# Fitting a helical minibinder to a DjlA-domain protein

A tyrosine stood out from a helix at the centre of this site, flanked by hydrophobic side chains and ringed by lysines and arginines. It belonged to the target, a co-chaperone DjlA N-terminal domain-containing protein from Cyanophyceae. All structures and binding effects described here came from a predictive model, with nothing measured at the bench.

Target sequence: MSSGKSLQTTKYAEYKYNITAPVDFDVAVKYGGALMAIAGADGDLAEKEFQWYVDEQQLLIVDSQEYIETLRKFDWKNANIEELLSGISYDFPMNFRRVMLYQAIKMSRADGTYQEKEKAAVALVLNH

Starting minibinder, 63 residues: SLSDKEQISITLDRMDAVVDYIDEVEAAKPISSKGKRKIEAAYNTLESLHPILLRLIKKAAAQ

This is the structural model for those sequences.
């Protein structure tokens, strides 16, 4: 059941990602949860990787605290990435797939390590 | 000729370079109409490299 809540987005979100409409809270949680699972595919999600996403969301979302707190509690280790991505509609903001690729790479790089295995895992998980 | 591992590494480096390019264009404020077209083209490139990477990984795994 949807929460019926939406996340209001900033001019920065329009500028950087062409996001011009509010985003459904539950859909955003599926999107962010999928990225956490991708970044943690080797079994460990570094705090700097998650912090990169937090910092970006604070720029994109007018009032991001509840969303970020929800993601911090998200069980990414047991997440089914394919199931999460199937719950994101084609009407989700333009450039959804491209933006997810960009953000997955940025998160993977955030702790100063970016190994071939992590790059390959990111690439494989984003193909659905 | 390049090995499958080398081709995968080159493709990943290209995707990484595209991400850096996006960041560089966006850092030049204010973004002009030309800058916005560069960003769109860069995202198109990133999206086109993804299936190439997947094909190379699948080919390498078959050996």
């Amino acid at each position: 059941m949807s929460s019926g809540k939406s996340l209001q987005t900033t001019k920065y979100a329009e500028y950087k990602y062409n996001i011009t409409a509010p985003v459904d809270f539950d859909v955003a949680v599926k999107y962010g949860g999928a990225l956490m699972a991708i970044a943690g595919a080797d079994g460990d999600l570094a705090e700097k990787e998650f912090q990169w996403y937090v910092d970006e969301q604070q720029l994109l979302i007018v009032d991001s605290q509840e969303y970020i707190e929800t993601l911090r509690k998200f069980d990414w280790k047991n997440a089914n990435i394919e199931e999460l991505l199937s719950g994101i509609s084609y009407d989700f903001p333009m450039n959804f797939r491209r933006v997810m690729l960009y953000q997955a790479i940025k998160m993977s790089r955030a702790d100063g390590t970016y190994q071939e295995k992590e790059k390959a895992a990111v690439a494989l998980v984003l193909n659905h | 000729s390049l090995s499958d591992k080398e081709q995968i590494s080159i493709t990943l480096d290209r995707m990484d370079a595209v991400v850096d390019y996006i960041d560089e264009v966006e850092a030049a404020k204010p973004i002009s109409s030309k800058g916005k077209r560069k960003i769109e083209a860069a995202y198109n490139t990133l999206e086109s490299l993804h299936p190439i990477l997947l094909r190379l990984i699948k080919k390498a795994a078959a050996q």

The binder began with two helices, joined by a loop, lying against that tyrosine, target Y102. Each variant was made from the current lead, meaning the best design up to that point, and compared with it.

## Acidic side chains on the first helix

The change E26→Q removed the charge from a binder glutamate that formed a salt bridge with target K16 and a backbone hydrogen bond to target Y15. Predicted affinity was essentially unchanged, and the starting design remained the current lead. Glutamine kept the bond to Y15, still lay against K16 and hydrogen-bonded to its backbone, which may have compensated for the missing salt bridge.

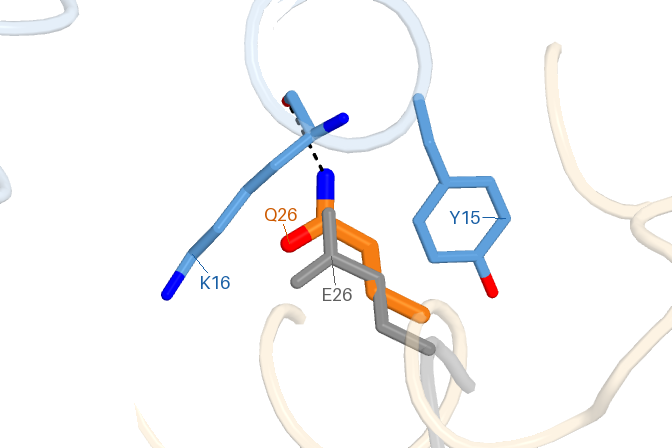
E26→Q beside target Y15 and K16, with the old side chain in gray, the new one in orange and target residues in blue. In every panel, a dashed line is a polar contact in that particular model; the text goes by what most predictions agree on, which may be fewer bonds.

Binder D16 only grazed target I105, R109 and Y114, and D16→A trimmed it to a methyl group. The result was a large predicted gain, and this variant became the current lead. Alanine settled against R109 and Y114, while binder H50 gained a hydrogen bond to the backbone of target L126. The aspartate had probably been paying to shed water near I105 without forming a good salt bridge in return.

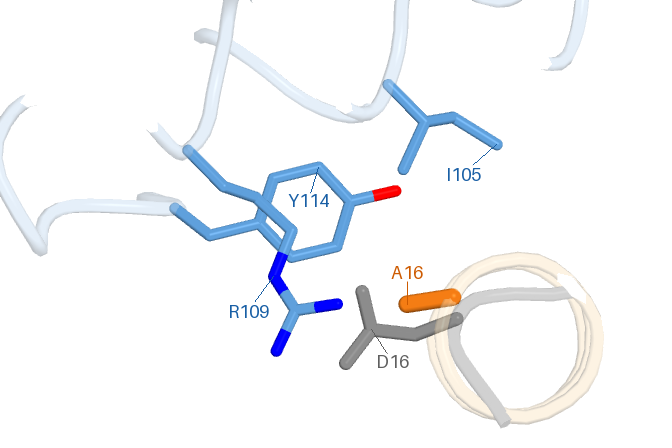
D16→A with target I105, R109 and Y114.

## The core around target L101 and Y102

On the second helix, H50→Y replaced a histidine that touched target L101 and L126 and bonded to the L126 backbone. Predicted affinity decreased, so histidine stayed. Tyrosine lay against target R97 and L101, and binder M15 picked up target L101 and I105. The longer ring apparently could not reproduce the backbone hydrogen bond, and the new packing did not make up for it.

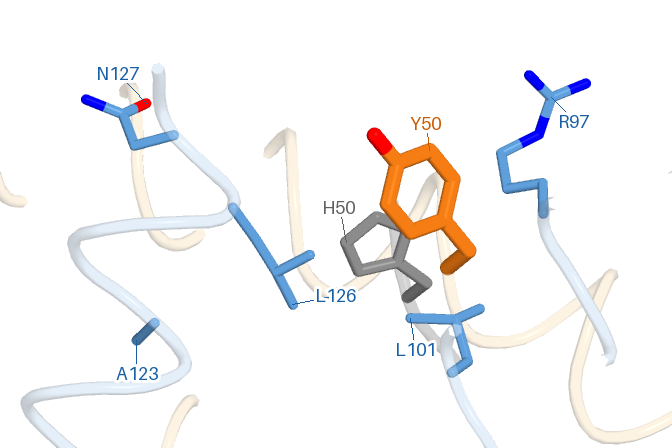
H50→Y among target R97, L101, A123, L126 and N127.

L46→I moved the branch point of a binder leucine resting on target L101 and Y102. By the model, this variant was far less likely to bind, and it was dropped. No reliable bound arrangement emerged, so there were no new contacts to inspect. Isoleucine branches next to the backbone, and the loss suggested that this spot depended on shape as well as hydrophobicity.

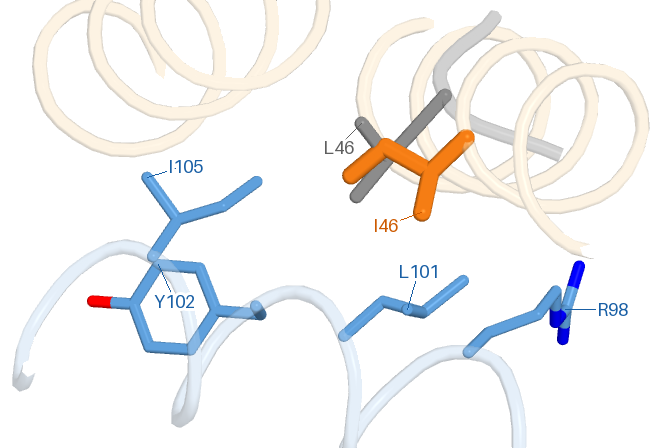
L46→I near target R98, L101, Y102 and I105.

Binder V19, on the first helix, nestled among target Y102, I105 and K106, and V19→M lengthened it. The change was predicted to diminish binding sharply and was not kept. The model could not place the binder with confidence. A long, flexible methionine may have overfilled a space suited to compact valine.

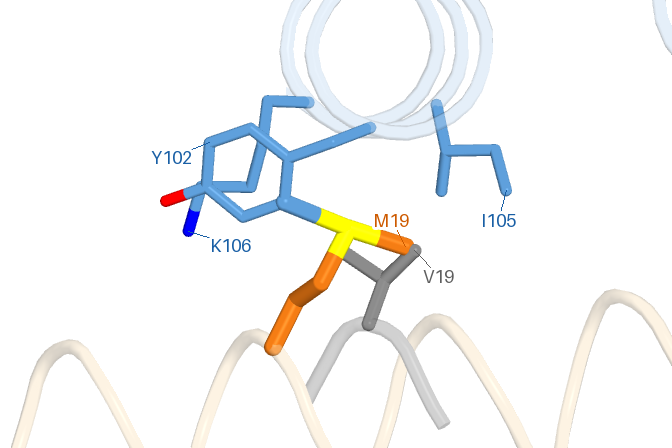
V19→M with target Y102, I105 and K106.

Y43→H put a smaller, more polar ring where the binder's tyrosine leaned on target R98 and Y102. A large predicted loss followed, and the current lead stood. The variant's position on the target was uncertain. Histidine plausibly offered too little surface to cover both the arginine's side chain and the neighbouring aromatic ring.

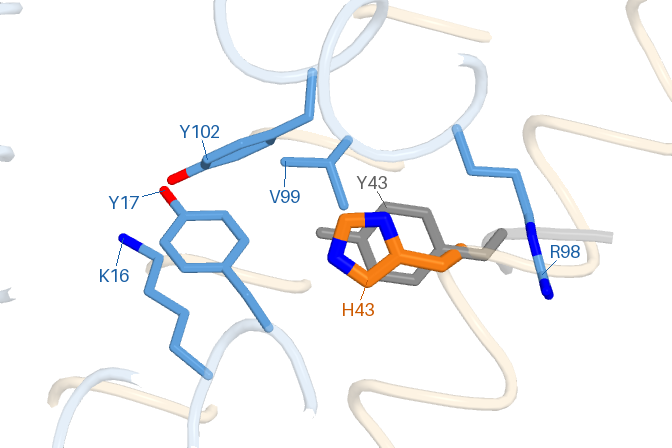
Y43→H among target K16, Y17, R98, V99 and Y102.

## The flanks near target K16 and R109

E26→D kept the charge but shortened the binder side chain that lay along target K16 and paired with its amino group. Predicted affinity increased, and the change was carried forward. Aspartate retained both interactions and added packing and a hydrogen bond with target Y12. Binder K36 also reached target Y15 and the E14 backbone, although some first-helix contacts lapsed, including the bond from binder S9 to target E116. The shorter acid may have drawn this end of the binder closer.

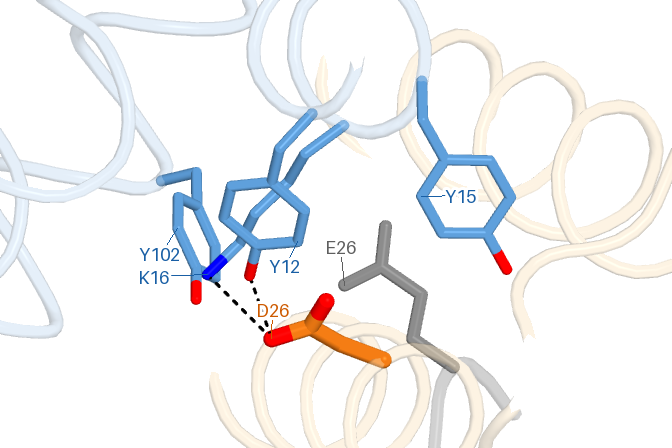
E26→D with target Y12, Y15, K16 and Y102.

In the current lead, binder A16 now only brushed target R109, and A16→L gave it a larger hydrophobic side chain. This was predicted to boost binding, and the variant took over as the current lead. Leucine reached target I105 and K117. Binder S9, L12 and D13 also engaged K117, through a hydrogen bond, packing and a salt bridge respectively, while L12 left target K119. Leucine seemed to fill space that alanine left empty, without the cost of aspartate's charge.

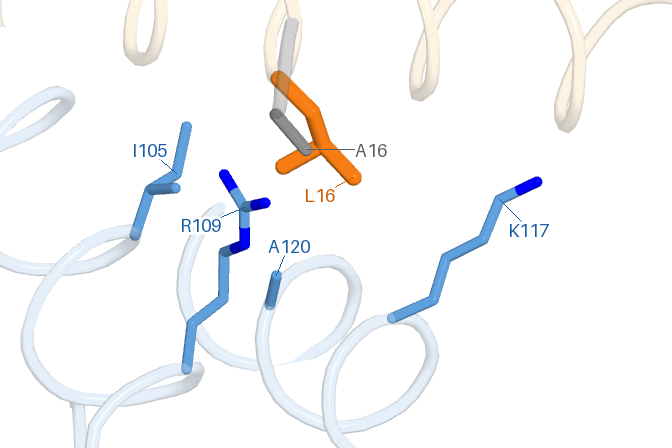
A16→L among target I105, R109, K117 and A120.

## The rim and the loop region

Near the end of the second helix, I57→L altered a residue in only marginal contact with target V125. The model judged the variant less likely to bind, and isoleucine was retained. Leucine met target K119, and binder L12 and M15 found new partners, but binder S9, L12 and D13 all lost hold of target K117. That exchange probably cost more than it returned.

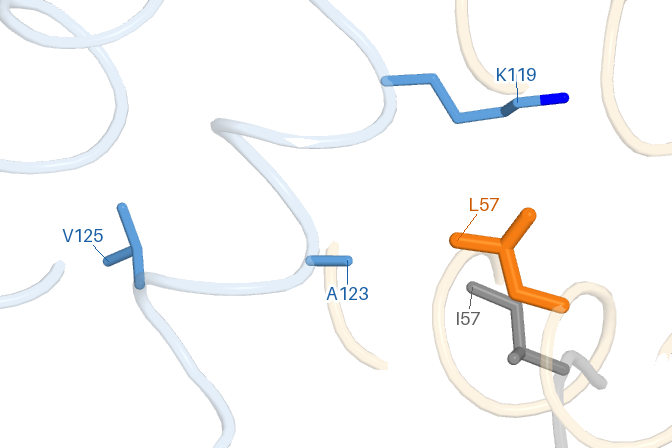
I57→L near target K119, A123 and V125.

S32→I placed a branched hydrophobic residue in the binder's loop, where serine had scarcely reached target Y15. Predicted affinity decreased steeply, and the change was discarded. Isoleucine made no better contact, while its neighbour I31 came away from Y15. Binder K36 traded its hydrogen bonds to target N18 and the E14 backbone for a salt bridge with E14. Serine may therefore have mattered by shaping the loop that positioned these residues.

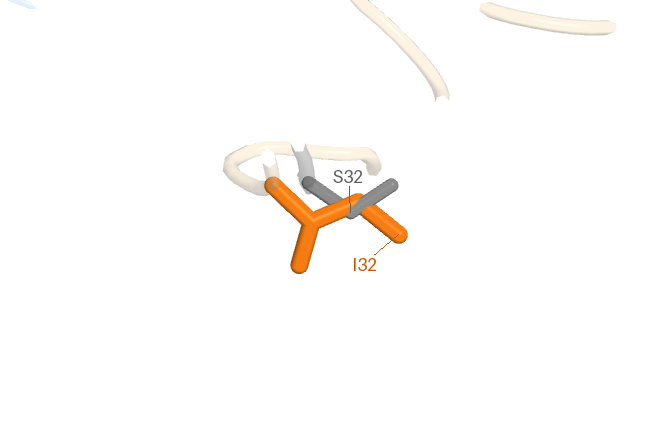
S32→I in the binder, with no target residue close enough to be drawn.

D26→M removed the binder carboxylate that hydrogen-bonded to target Y12 and paired with target K16. It brought a large predicted loss, leaving aspartate in place. Methionine touched target Y12, Y15 and K16 but made neither polar interaction, and the distant contacts of binder S9, L12 and D13 with target K117 disappeared. Since neutral glutamine had earlier matched glutamate, the loss of polar bonding seemed a better explanation than charge alone.

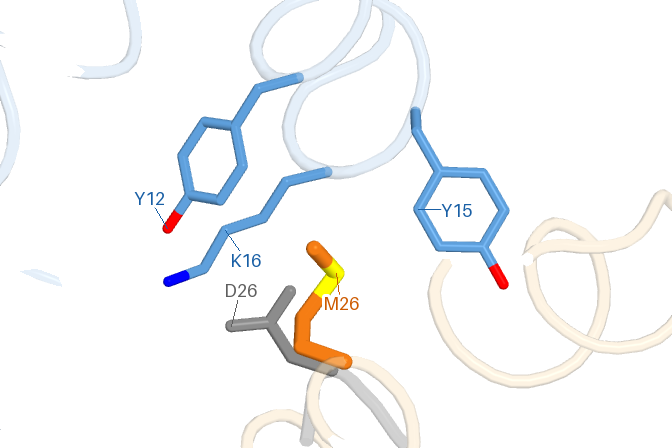
D26→M beside target Y12, Y15 and K16.

Early in the second helix, binder I39 sat against target Y15 and K16, and I39→W introduced a broad indole ring there. The variant was much less likely to bind, by the model, and was set aside. Tryptophan touched the same residues, but binder S9, M15 and L16 parted from target K117, L124 and I105 respectively. Its bulk may have levered the first helix out of position.

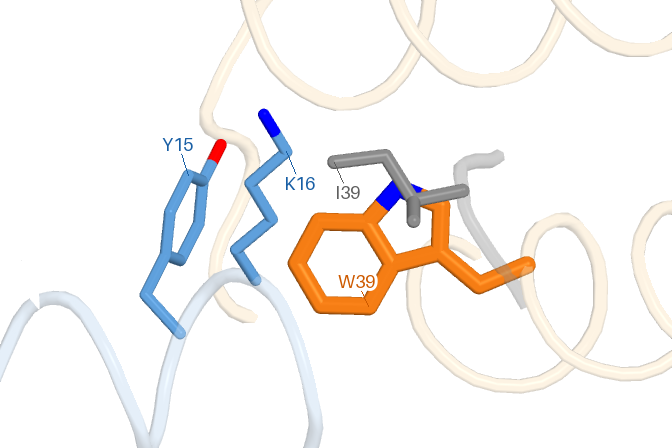
I39→W with target Y15 and K16.

## Along the binding face of the first helix

I22→L rearranged a binder side chain that rested on target Y102. The change was predicted to diminish binding greatly, so the current lead was kept. Leucine still touched Y102, and binder L16 gained contact with target R109. However, binder S9 and D13 lost their bonds to target K117, and binder M15 left target L124. The local contacts did not explain so large an effect, though a small shift might have travelled along the helix.

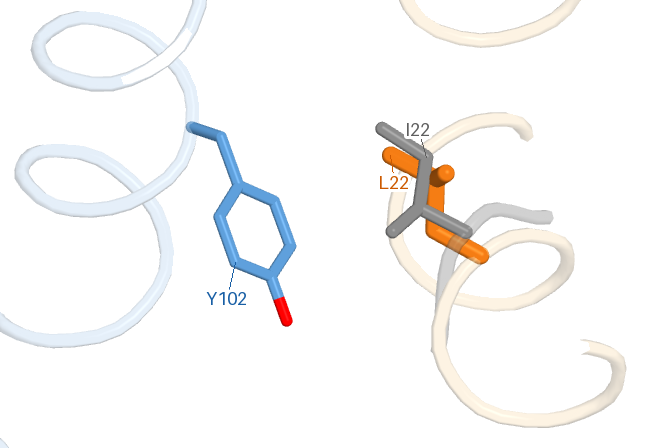
I22→L against target Y102.

V19→Y brought an aromatic ring to the binder position enclosed by target Y102, I105 and K106. Predicted affinity fell a long way, and valine stayed. The model gave no trustworthy arrangement for the complex. As with methionine, crowding against the target helix was the likely cause.

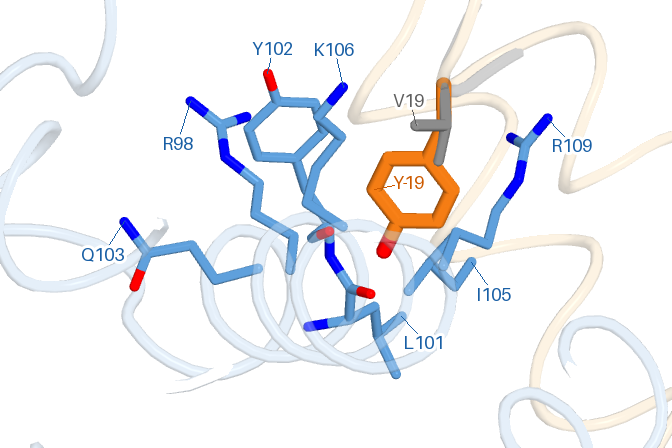
V19→Y laid onto the earlier design's pose, with nearby target residues including Y102, I105 and K106.

S9→Y enlarged a binder serine that hydrogen-bonded to target K117. Predicted binding held about level, and the change was not adopted. Tyrosine bonded to target E118 instead. This peripheral position apparently had room for a ring, with one hydrogen bond standing in for another.

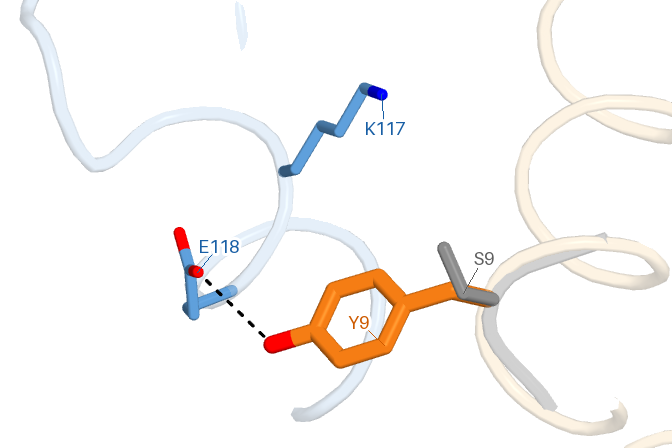
S9→Y beside target K117 and E118.

With V19→W, the largest side chain replaced the binder valine lying against target Y102, I105 and K106. The predicted loss was large, and the variant was rejected. No dependable binding geometry was found. Methionine, tyrosine and tryptophan differ in chemistry but all exceed valine in size, which pointed to limited room.

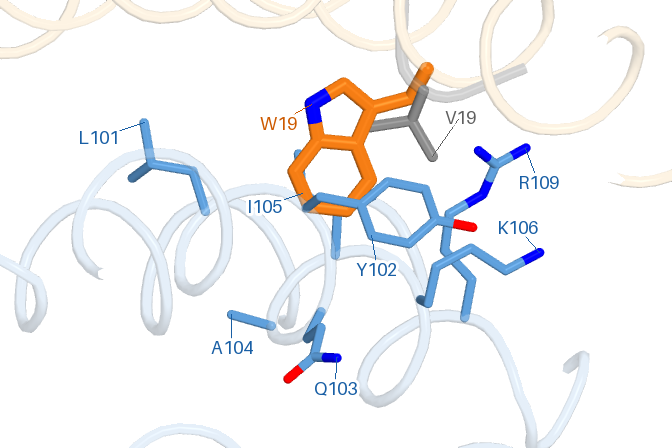
V19→W laid onto the earlier design's pose, with nearby target residues including Y102, I105, K106 and R109.

## The whole interface

The best design overall carried D16→L + E26→D, with position 16 having passed through alanine. It showed a large predicted gain over the start, and its interface was modelled with confidence.

Final sequence: SLSDKEQISITLDRMLAVVDYIDEVDAAKPISSKGKRKIEAAYNTLESLHPILLRLIKKAAAQ

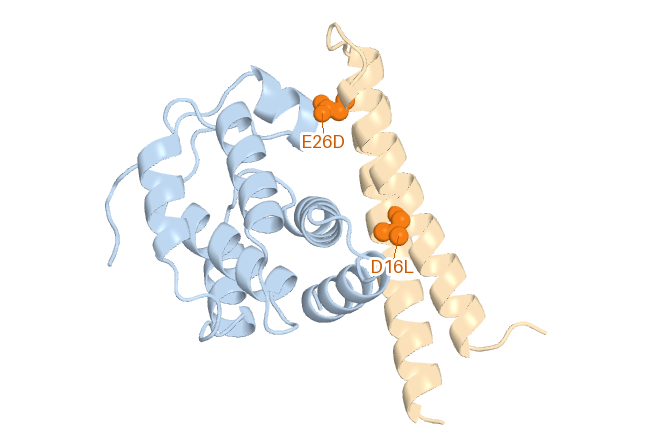
The final complex, with the target in pale blue, the binder in pale orange and the changed side chains L16 and D26 as orange spheres.

The predictions favored a closely fitted core around target Y102, made of compact V19, branched I22 and L46, and aromatic Y43 on the binder. Beside it, binder position 16 did best with a nonpolar side chain long enough to reach target I105 and K117. Position 26 did best with a short acid linking target Y12 and K16, and position 50 with histidine, which bonded to the target backbone. Binder D13, D20, D23 and E40 paired with target K117, R109, K106 and R98 respectively, though none of these acids was varied.

By the model, the things to avoid were extra bulk at binder positions 19, 39 and 50, a smaller ring at 43, an acid at 16, and hydrophobic replacements at 26 or at loop position 32. Even swaps between leucine and isoleucine at 22, 46 and 57 lowered predicted affinity. Overall, the predictions favored hydrophobic side chains of just the fitting shape, bordered by polar groups placed to meet the target's lysines and arginines.